Engineer: The target is a cupin domain protein from Burkholderiales, possibly a single domain of it: MTPEYKIQFEQMEWVEVGDGMRFKRFQQDELQLRLVEWDKAMVHPNWCLKGHIGYMVEGEVEIDIAGKVFNYKKGDVFVLPDGEAHKHRPKVLTEKAQFFAVEKVS

The starting binder is a nanobody, numbered sequentially like the target: QVQLVESGGGLVQAEGSLRLSCLVSGDTSDIYSMGWYRQAPGKQREFVARITISGSIKYADSVRGRFTISKDNSKKTLYLQMGSLQPEDTAVYYCRLVTYFDYWGQGTQVTVSS

Predicted structure:
Amino acid sequence: MTPEYKIQFEQMEWVEVGDGMRFKRFQQDELQLRLVEWDKAMVHPNWCLKGHIGYMVEGEVEIDIAGKVFNYKKGDVFVLPDGEAHKHRPKVLTEKAQFFAVEKVS
Amino acid sequence: QVQLVESGGGLVQAEGSLRLSCLVSGDTSDIYSMGWYRQAPGKQREFVARITISGSIKYADSVRGRFTISKDNSKKTLYLQMGSLQPEDTAVYYCRLVTYFDYWGQGTQVTVSS
């Protein structure tokens, strides 16, 4: 099968999650691509154990990574491996934040 | 490794009721939202109802007041109580689980006869 070489997020519908979250997603093979948008009302009550590599498109967030807090703003990259040792929990600092992320499907 | 199994569909007369169930199995540690969608023949899949991890509930206007979404965390089951069913509610109903991924069940057929 021929892979998609160009992904046009503007042509996709948002997955409306609720709780201040929505995203667009595309999965090909073992990778998922997401354009994620959070607003300041975003509620993330649980630690995430899923690895992400992401690029901040807009806004600013804090990410608590296993007890150590990092700030990310436009242009910054976060690199989070899978697993409990790298568990993380975000907080939106601006009215809106947007990032592009890549995650392994499995 | 998330699996969704819908049940409870069937044939029912107009003004009747059905209760759909969606059993969730596998790693559910990152659920942000659970919901129901439906697809009638020849139409696009449409939103029906959803409930978020914070407990926020939303319904499509076409089902508000007739359908009730709920969940039982101990049984890992999502429900859709459908009342006052009409022929236009005929569709395949899909359970959806939103994490960082987007999981769908195989669907259960609901047919409402006049």

Analyst: All the structures and binding outcomes we discuss come from computational prediction, and none has been measured.

Engineer: What happens with I31V in the binder's CDR1? Ile31 has no lasting contact with the target.

Analyst: The variant ranks level with the starting design, which remains the incumbent. Val31 makes no lasting contact either, so the lost carbon probably matters little.

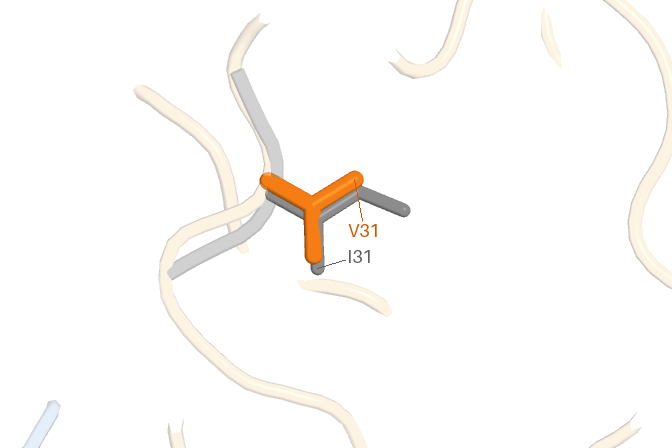
I31V, with the old side chain gray and the new one orange; target residues, blue in these close-ups, are too distant to appear here. In every panel, a dashed line is a polar contact in that particular model; the text counts only contacts that most of the models share.

Engineer: And T52V in CDR2? Thr52 lies against the target's Gly18 and Asp19 and hydrogen-bonds to Asp19.

Analyst: It ranks worse, so Thr52 stays. Valine still meets Asp19 but loses the hydrogen bond and the Gly18 contact. It has nearly threonine's shape, with a methyl in place of the hydroxyl, which suggests that the hydroxyl is what suits this acidic neighbor.

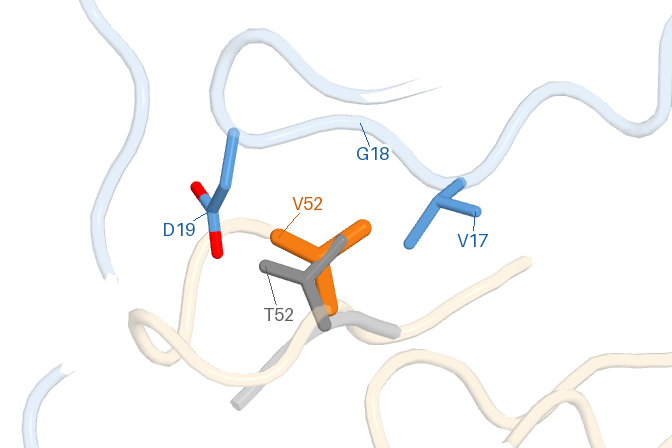
T52V beside target residues Val17, Gly18 and Asp19.

Engineer: What about T52G, which removes that same side chain from Gly18 and Asp19?

Analyst: This also ranks worse and is dropped. Gly52 only grazes the target's Val17 and Asp19. The binder's Arg50 now reaches Val17, and its Ile53 meets Asp19 and bonds to it through the backbone, while its Tyr32 loses a hydrogen bond to the target's His44. The new contacts apparently cannot replace what threonine supplies.

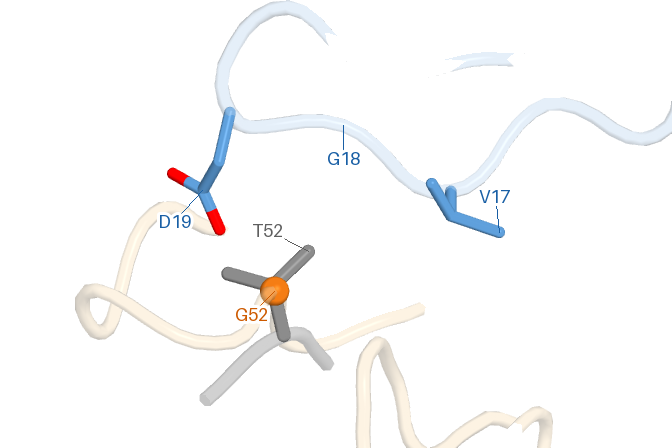
T52G with the target's Val17, Gly18 and Asp19.

Engineer: Take D30W with F101W. In CDR1, Asp30 brushes the target's Trp47, Cys48 and Leu49. In CDR3, Phe101 rests on the target's Gln32 and Val105.

Analyst: The pair ranks worse than the incumbent, and neither edit is kept. Trp30 settles against Cys48, and Trp101 adds the target's Lys104 to the existing partners. The contacts don't explain the decline, and it can't be assigned to either tryptophan alone.

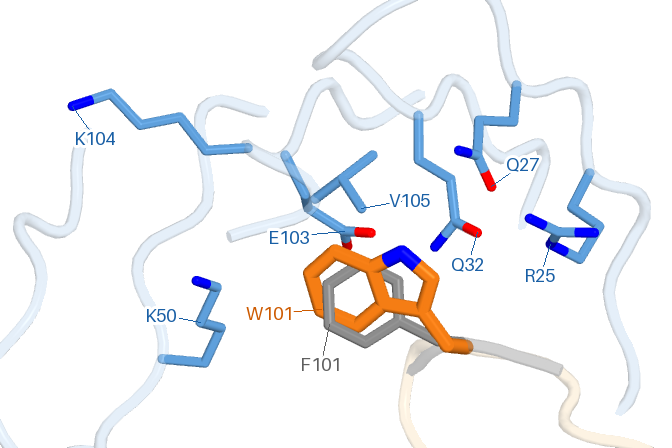
F101W among target residues including Gln32, Lys104 and Val105.

Engineer: How about Y32L with I53P? Tyr32 in CDR1 touches the target's Val17, Met21 and His44, with a hydrogen bond to His44. Ile53 in CDR2 leans on the target's Pro45.

Analyst: The ranking hardly moves, so the incumbent stands. Leu32 keeps all three partners without the hydrogen bond. Pro53 only skims the target's Pro45 and Asn46, and the binder's Ser54 loses its backbone bond to Asp19. Either these losses are minor or one edit offsets the other.

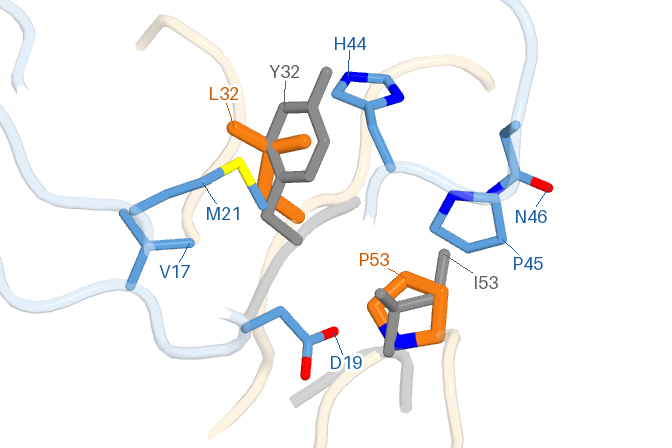
Y32L and I53P near the target's Val17, Met21, His44 and Pro45.

Engineer: What does D102I do in CDR3? Asp102 makes only glancing contact with the target's Val15 and Arg25.

Analyst: It ranks better and becomes the incumbent. Ile102 sits firmly against Val15, Phe23 and Arg25 on the target's strands, although the binder's Tyr32 slips off Val17. An acid near arginine might look attractive, but valine and phenylalanine make this patch largely nonpolar. Isoleucine can probably cover it without the cost of drawing a charge out of water.

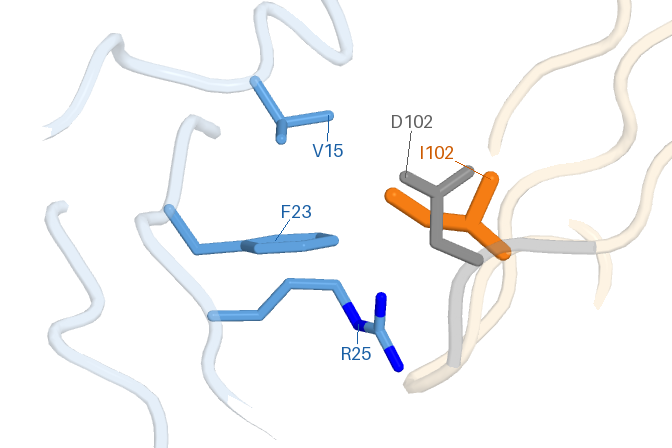
D102I with the target's Val15, Phe23 and Arg25.

Engineer: And D30E? In the incumbent, Asp30 lightly touches the target's Trp47 and Cys48.

Analyst: There is no real change in rank, and Asp30 stays. Glu30 merely brushes the target's Asn46, Trp47 and Cys48. The longer acid seems to find no firm partner on this loop.

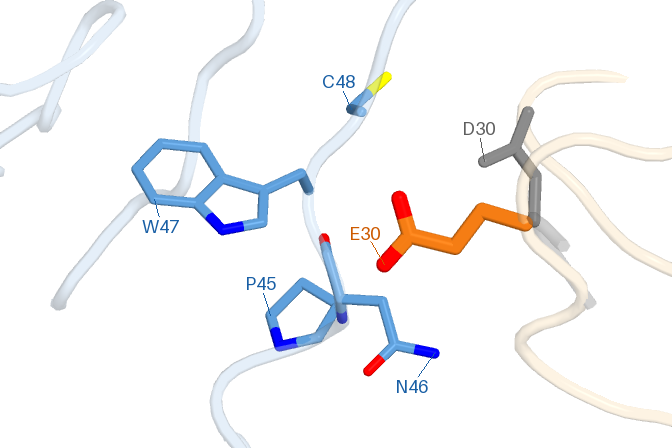
D30E beside target residues Pro45, Asn46, Trp47 and Cys48.

Engineer: What about S33T in CDR1? Ser33 sits against the target's Val17 and hydrogen-bonds to its backbone.

Analyst: The variant ranks about even with the incumbent and isn't adopted. Thr33 keeps the hydrogen bond but no longer nestles against Val17. Both residues carry a hydroxyl, so that bond may be the more important of the two contacts.

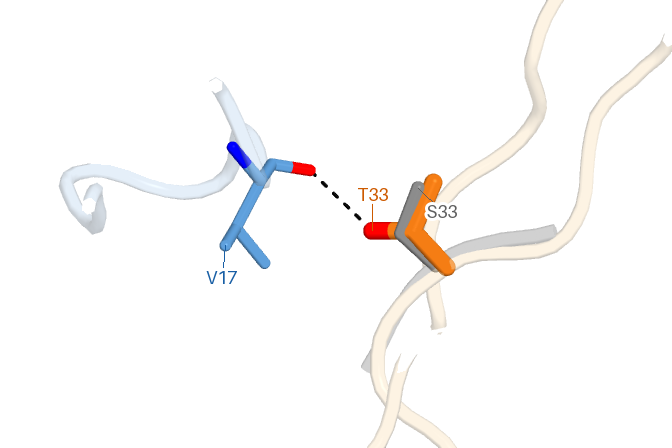
S33T next to the target's Val17.

Engineer: Consider Y32L with T99M. Tyr32 now touches the target's Met21 and His44, still bonded to His44, and Thr99 in CDR3 grazes the target's Phe23.

Analyst: Together they leave the ranking much as it is, so neither is carried forward. Leu32 meets Val17, Met21 and His44 without the hydrogen bond, and Met99 still only grazes Phe23. The binder's Ser54 picks up the target's Val43, while its Tyr100 loses the target's Cys48 and His52. The gains and losses may cancel.

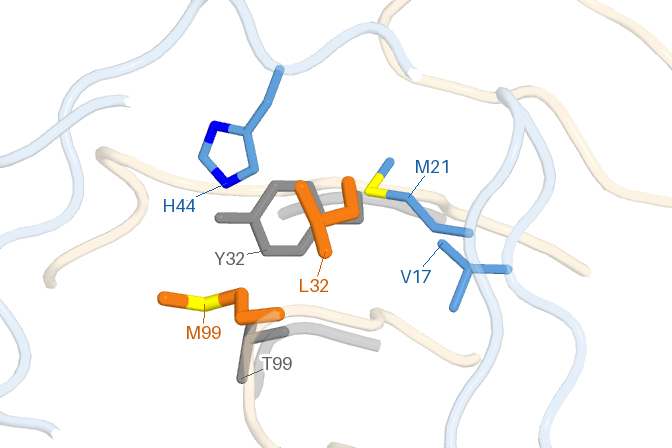
Y32L and T99M, with the target's Val17, Met21 and His44.

Engineer: And Y32L with V98I? Tyr32 has those same contacts with Met21 and His44, and Val98 in CDR3 rests on the target's Val17 and Phe23.

Analyst: This combination ranks better, and both edits enter the incumbent. Leu32 again adds Val17 and gives up the hydrogen bond. Ile98 keeps valine's partners, and its extra carbon may fill the nonpolar space between them more snugly. Y32L brings no net gain in its other pairings, which hints at a role for V98I, but neither edit appears alone, so the credit belongs to the pair.

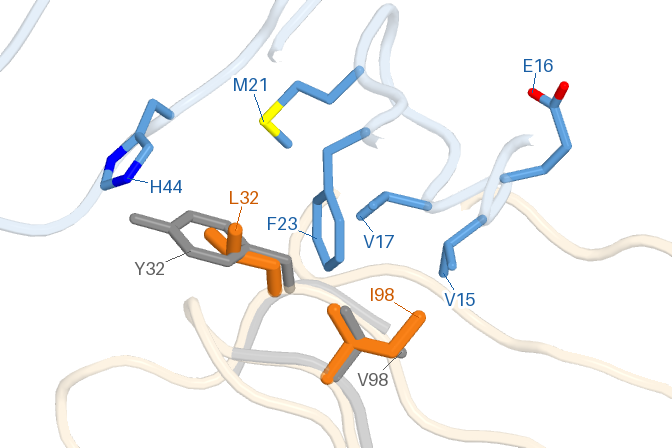
Y32L and V98I by target residues including Val17, Met21, Phe23 and His44.

Engineer: How does Y100V fare in CDR3? Tyr100 contacts the target's Arg34, Cys48, Lys50 and His52, and its backbone hydrogen-bonds to the target's Gln32.

Analyst: The variant ranks better, making it the new incumbent. Val100 keeps the backbone bond and every partner except Cys48, so the ring seems dispensable. A compact, beta-branched residue may fit more easily or steady the backbone, though the contacts alone don't explain the gain.

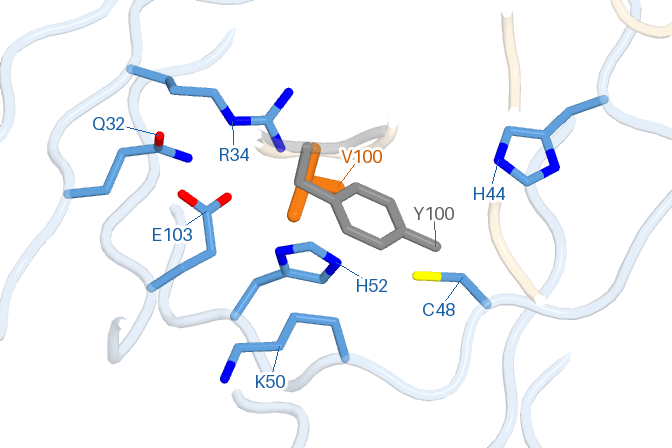
Y100V among target residues including Gln32, Arg34, Cys48, Lys50 and His52.

Engineer: What about I98Y? Ile98 lies against the target's Val17 and Phe23.

Analyst: That ranks worse, and Ile98 is retained. Tyr98 touches the target's Val15 and Val17 but leaves Phe23, while the binder's Val100 trades the target's Lys50 for Glu103. The long, flat ring probably fits poorly where valine or isoleucine can reach Phe23, and it may nudge the loop.

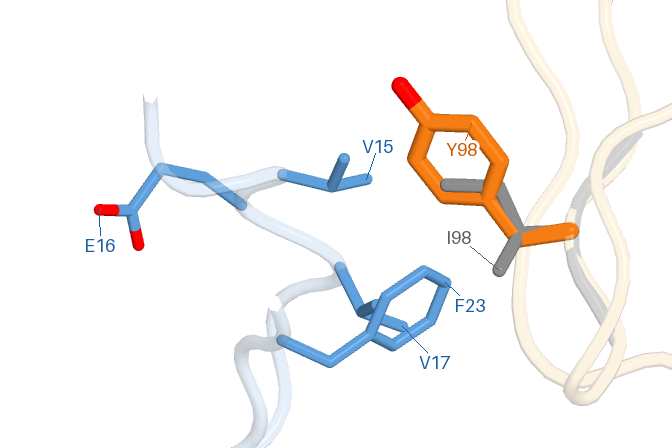
I98Y with the target's Val15, Glu16, Val17 and Phe23.

Engineer: And S56D in CDR2? Ser56 is only just in contact with the target's Asp19.

Analyst: It ranks about the same, so Ser56 stays. Asp56 puts a negative charge near the negative Asp19, which would usually be unfavorable. Perhaps this position is peripheral enough for water to screen the repulsion.

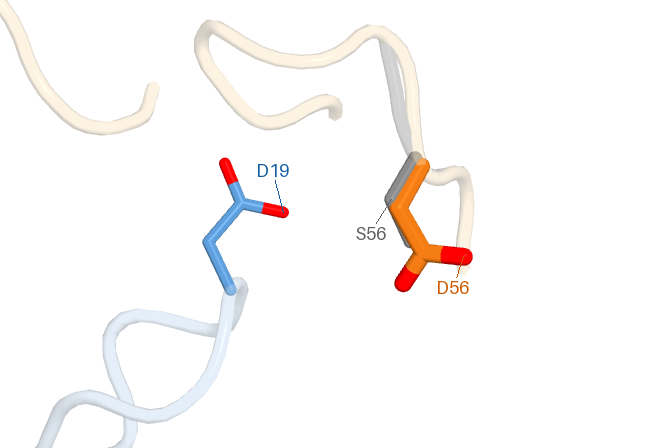
S56D near the target's Asp19.

Engineer: What happens with T52I? Thr52 still lies on the target's Gly18 and Asp19, with its hydrogen bond to Asp19.

Analyst: The variant ranks far worse and is discarded. Ile52 touches both residues but cannot make the bond. The binder's Ser33 loses both its contact and its hydrogen bond with the target's Val17. Elsewhere in the binder, Ile53 gains the target's Asn46, and Val100 swaps Lys50 for Glu103. Valine, glycine and isoleucine all lack the hydroxyl, which is the likely shared problem, and isoleucine's bulk may also disturb neighboring contacts.

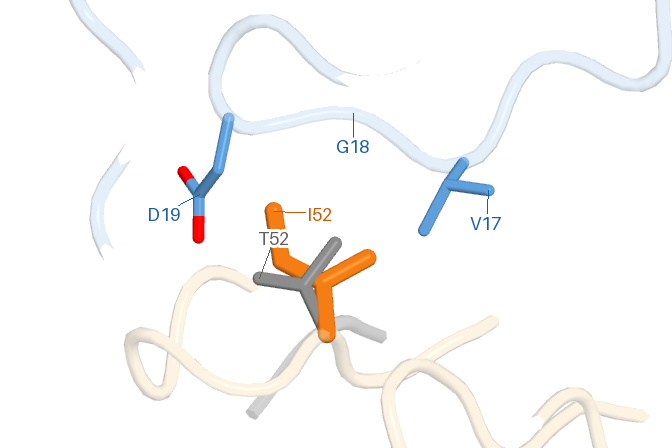
T52I beside the target's Val17, Gly18 and Asp19.

Engineer: How about D30N? Asp30 now rests against the target's Cys48.

Analyst: The ranking is essentially unchanged, and the incumbent holds. Asn30 keeps Cys48 and adds a hydrogen bond to the backbone of the target's Leu49. The binder's Ser54 also gains Val43, and its Val100 gains Glu103. An exposed hydrogen bond may simply replace one to water, which could be why it brings no clear benefit.

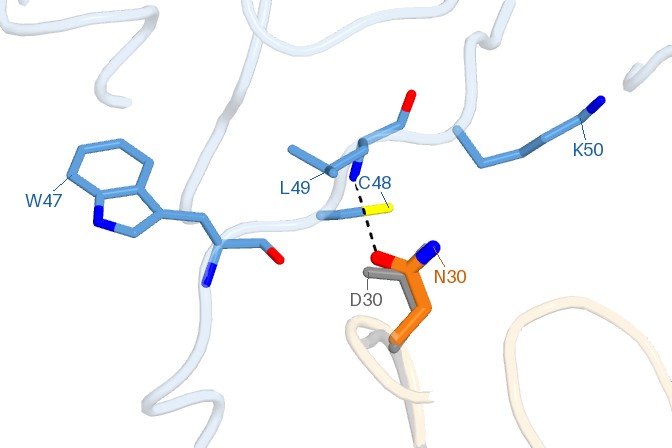
D30N with target residues Trp47, Cys48, Leu49 and Lys50.

Engineer: And S29G with S33P, both in CDR1? Ser29 has no persistent target contact, while Ser33 touches the target's Val17 and bonds to its backbone.

Analyst: Against the incumbent this ranks far worse, so both serines stay. Gly29 remains out of contact, and Pro33 touches Val17 without the hydrogen bond. The binder's Asp30 loses Cys48 and its Leu32 loses Val17 and Met21, while its Ile31 and Ile53 gain backbone bonds to the target's Asn46 and Asp19, respectively. Proline cannot donate a hydrogen bond and restricts the backbone, whereas glycine loosens it. Either edit could be reshaping CDR1, and their effects can't be separated.

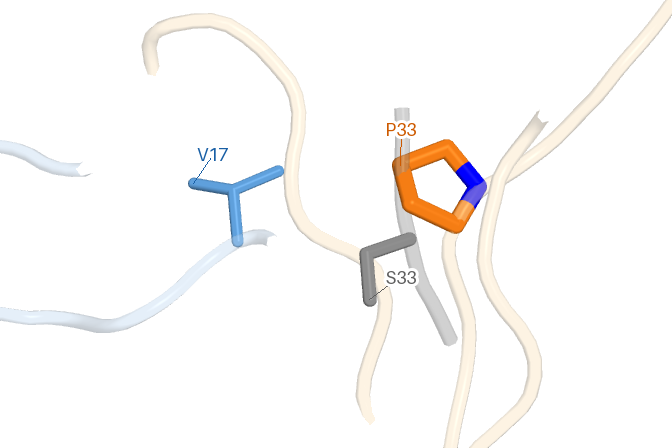
S33P next to the target's Val17.

Engineer: Which design is best overall?

Analyst: The one carrying Y32L, V98I, Y100V and D102I. It ranks far better than the start, and its interface is predicted with confidence: QVQLVESGGGLVQAEGSLRLSCLVSGDTSDILSMGWYRQAPGKQREFVARITISGSIKYADSVRGRFTISKDNSKKTLYLQMGSLQPEDTAVYYCRLITVFIYWGQGTQVTVSS

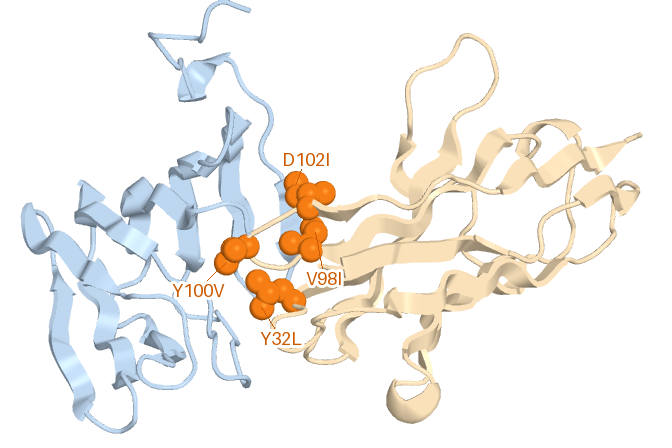
The final complex, with the target pale blue, the binder pale orange and the side chains that differ from the start as orange spheres.

Engineer: So what does this target want from a binder?

Analyst: The predictions favor aliphatic side chains over the target's Val15, Val17, Met21 and Phe23. The binder supplies Ile102, along with Leu32 and Ile98, which are supported as a pair. At binder position 100, a compact valine is preferred to tyrosine, meeting the target's Arg34, Lys50 and His52 while its backbone bonds to Gln32. Beside it, Phe101 covers the target's Gln32, Lys50, Glu103 and Val105.

They also favor small hydroxyl-bearing residues along the target's Val17 to Asp19. The binder's Thr52 and Ser54 bond to Asp19, and serine or threonine at position 33 bonds to the Val17 backbone. Binder positions 30, 31 and 56 tolerate modest edits without gaining from them.

The predictions argue against losing the hydroxyl at binder position 52, placing tyrosine at 98 or leaving an acid at 102. They also disfavor two combinations: tryptophans at 30 and 101, and glycine at 29 with proline at 33.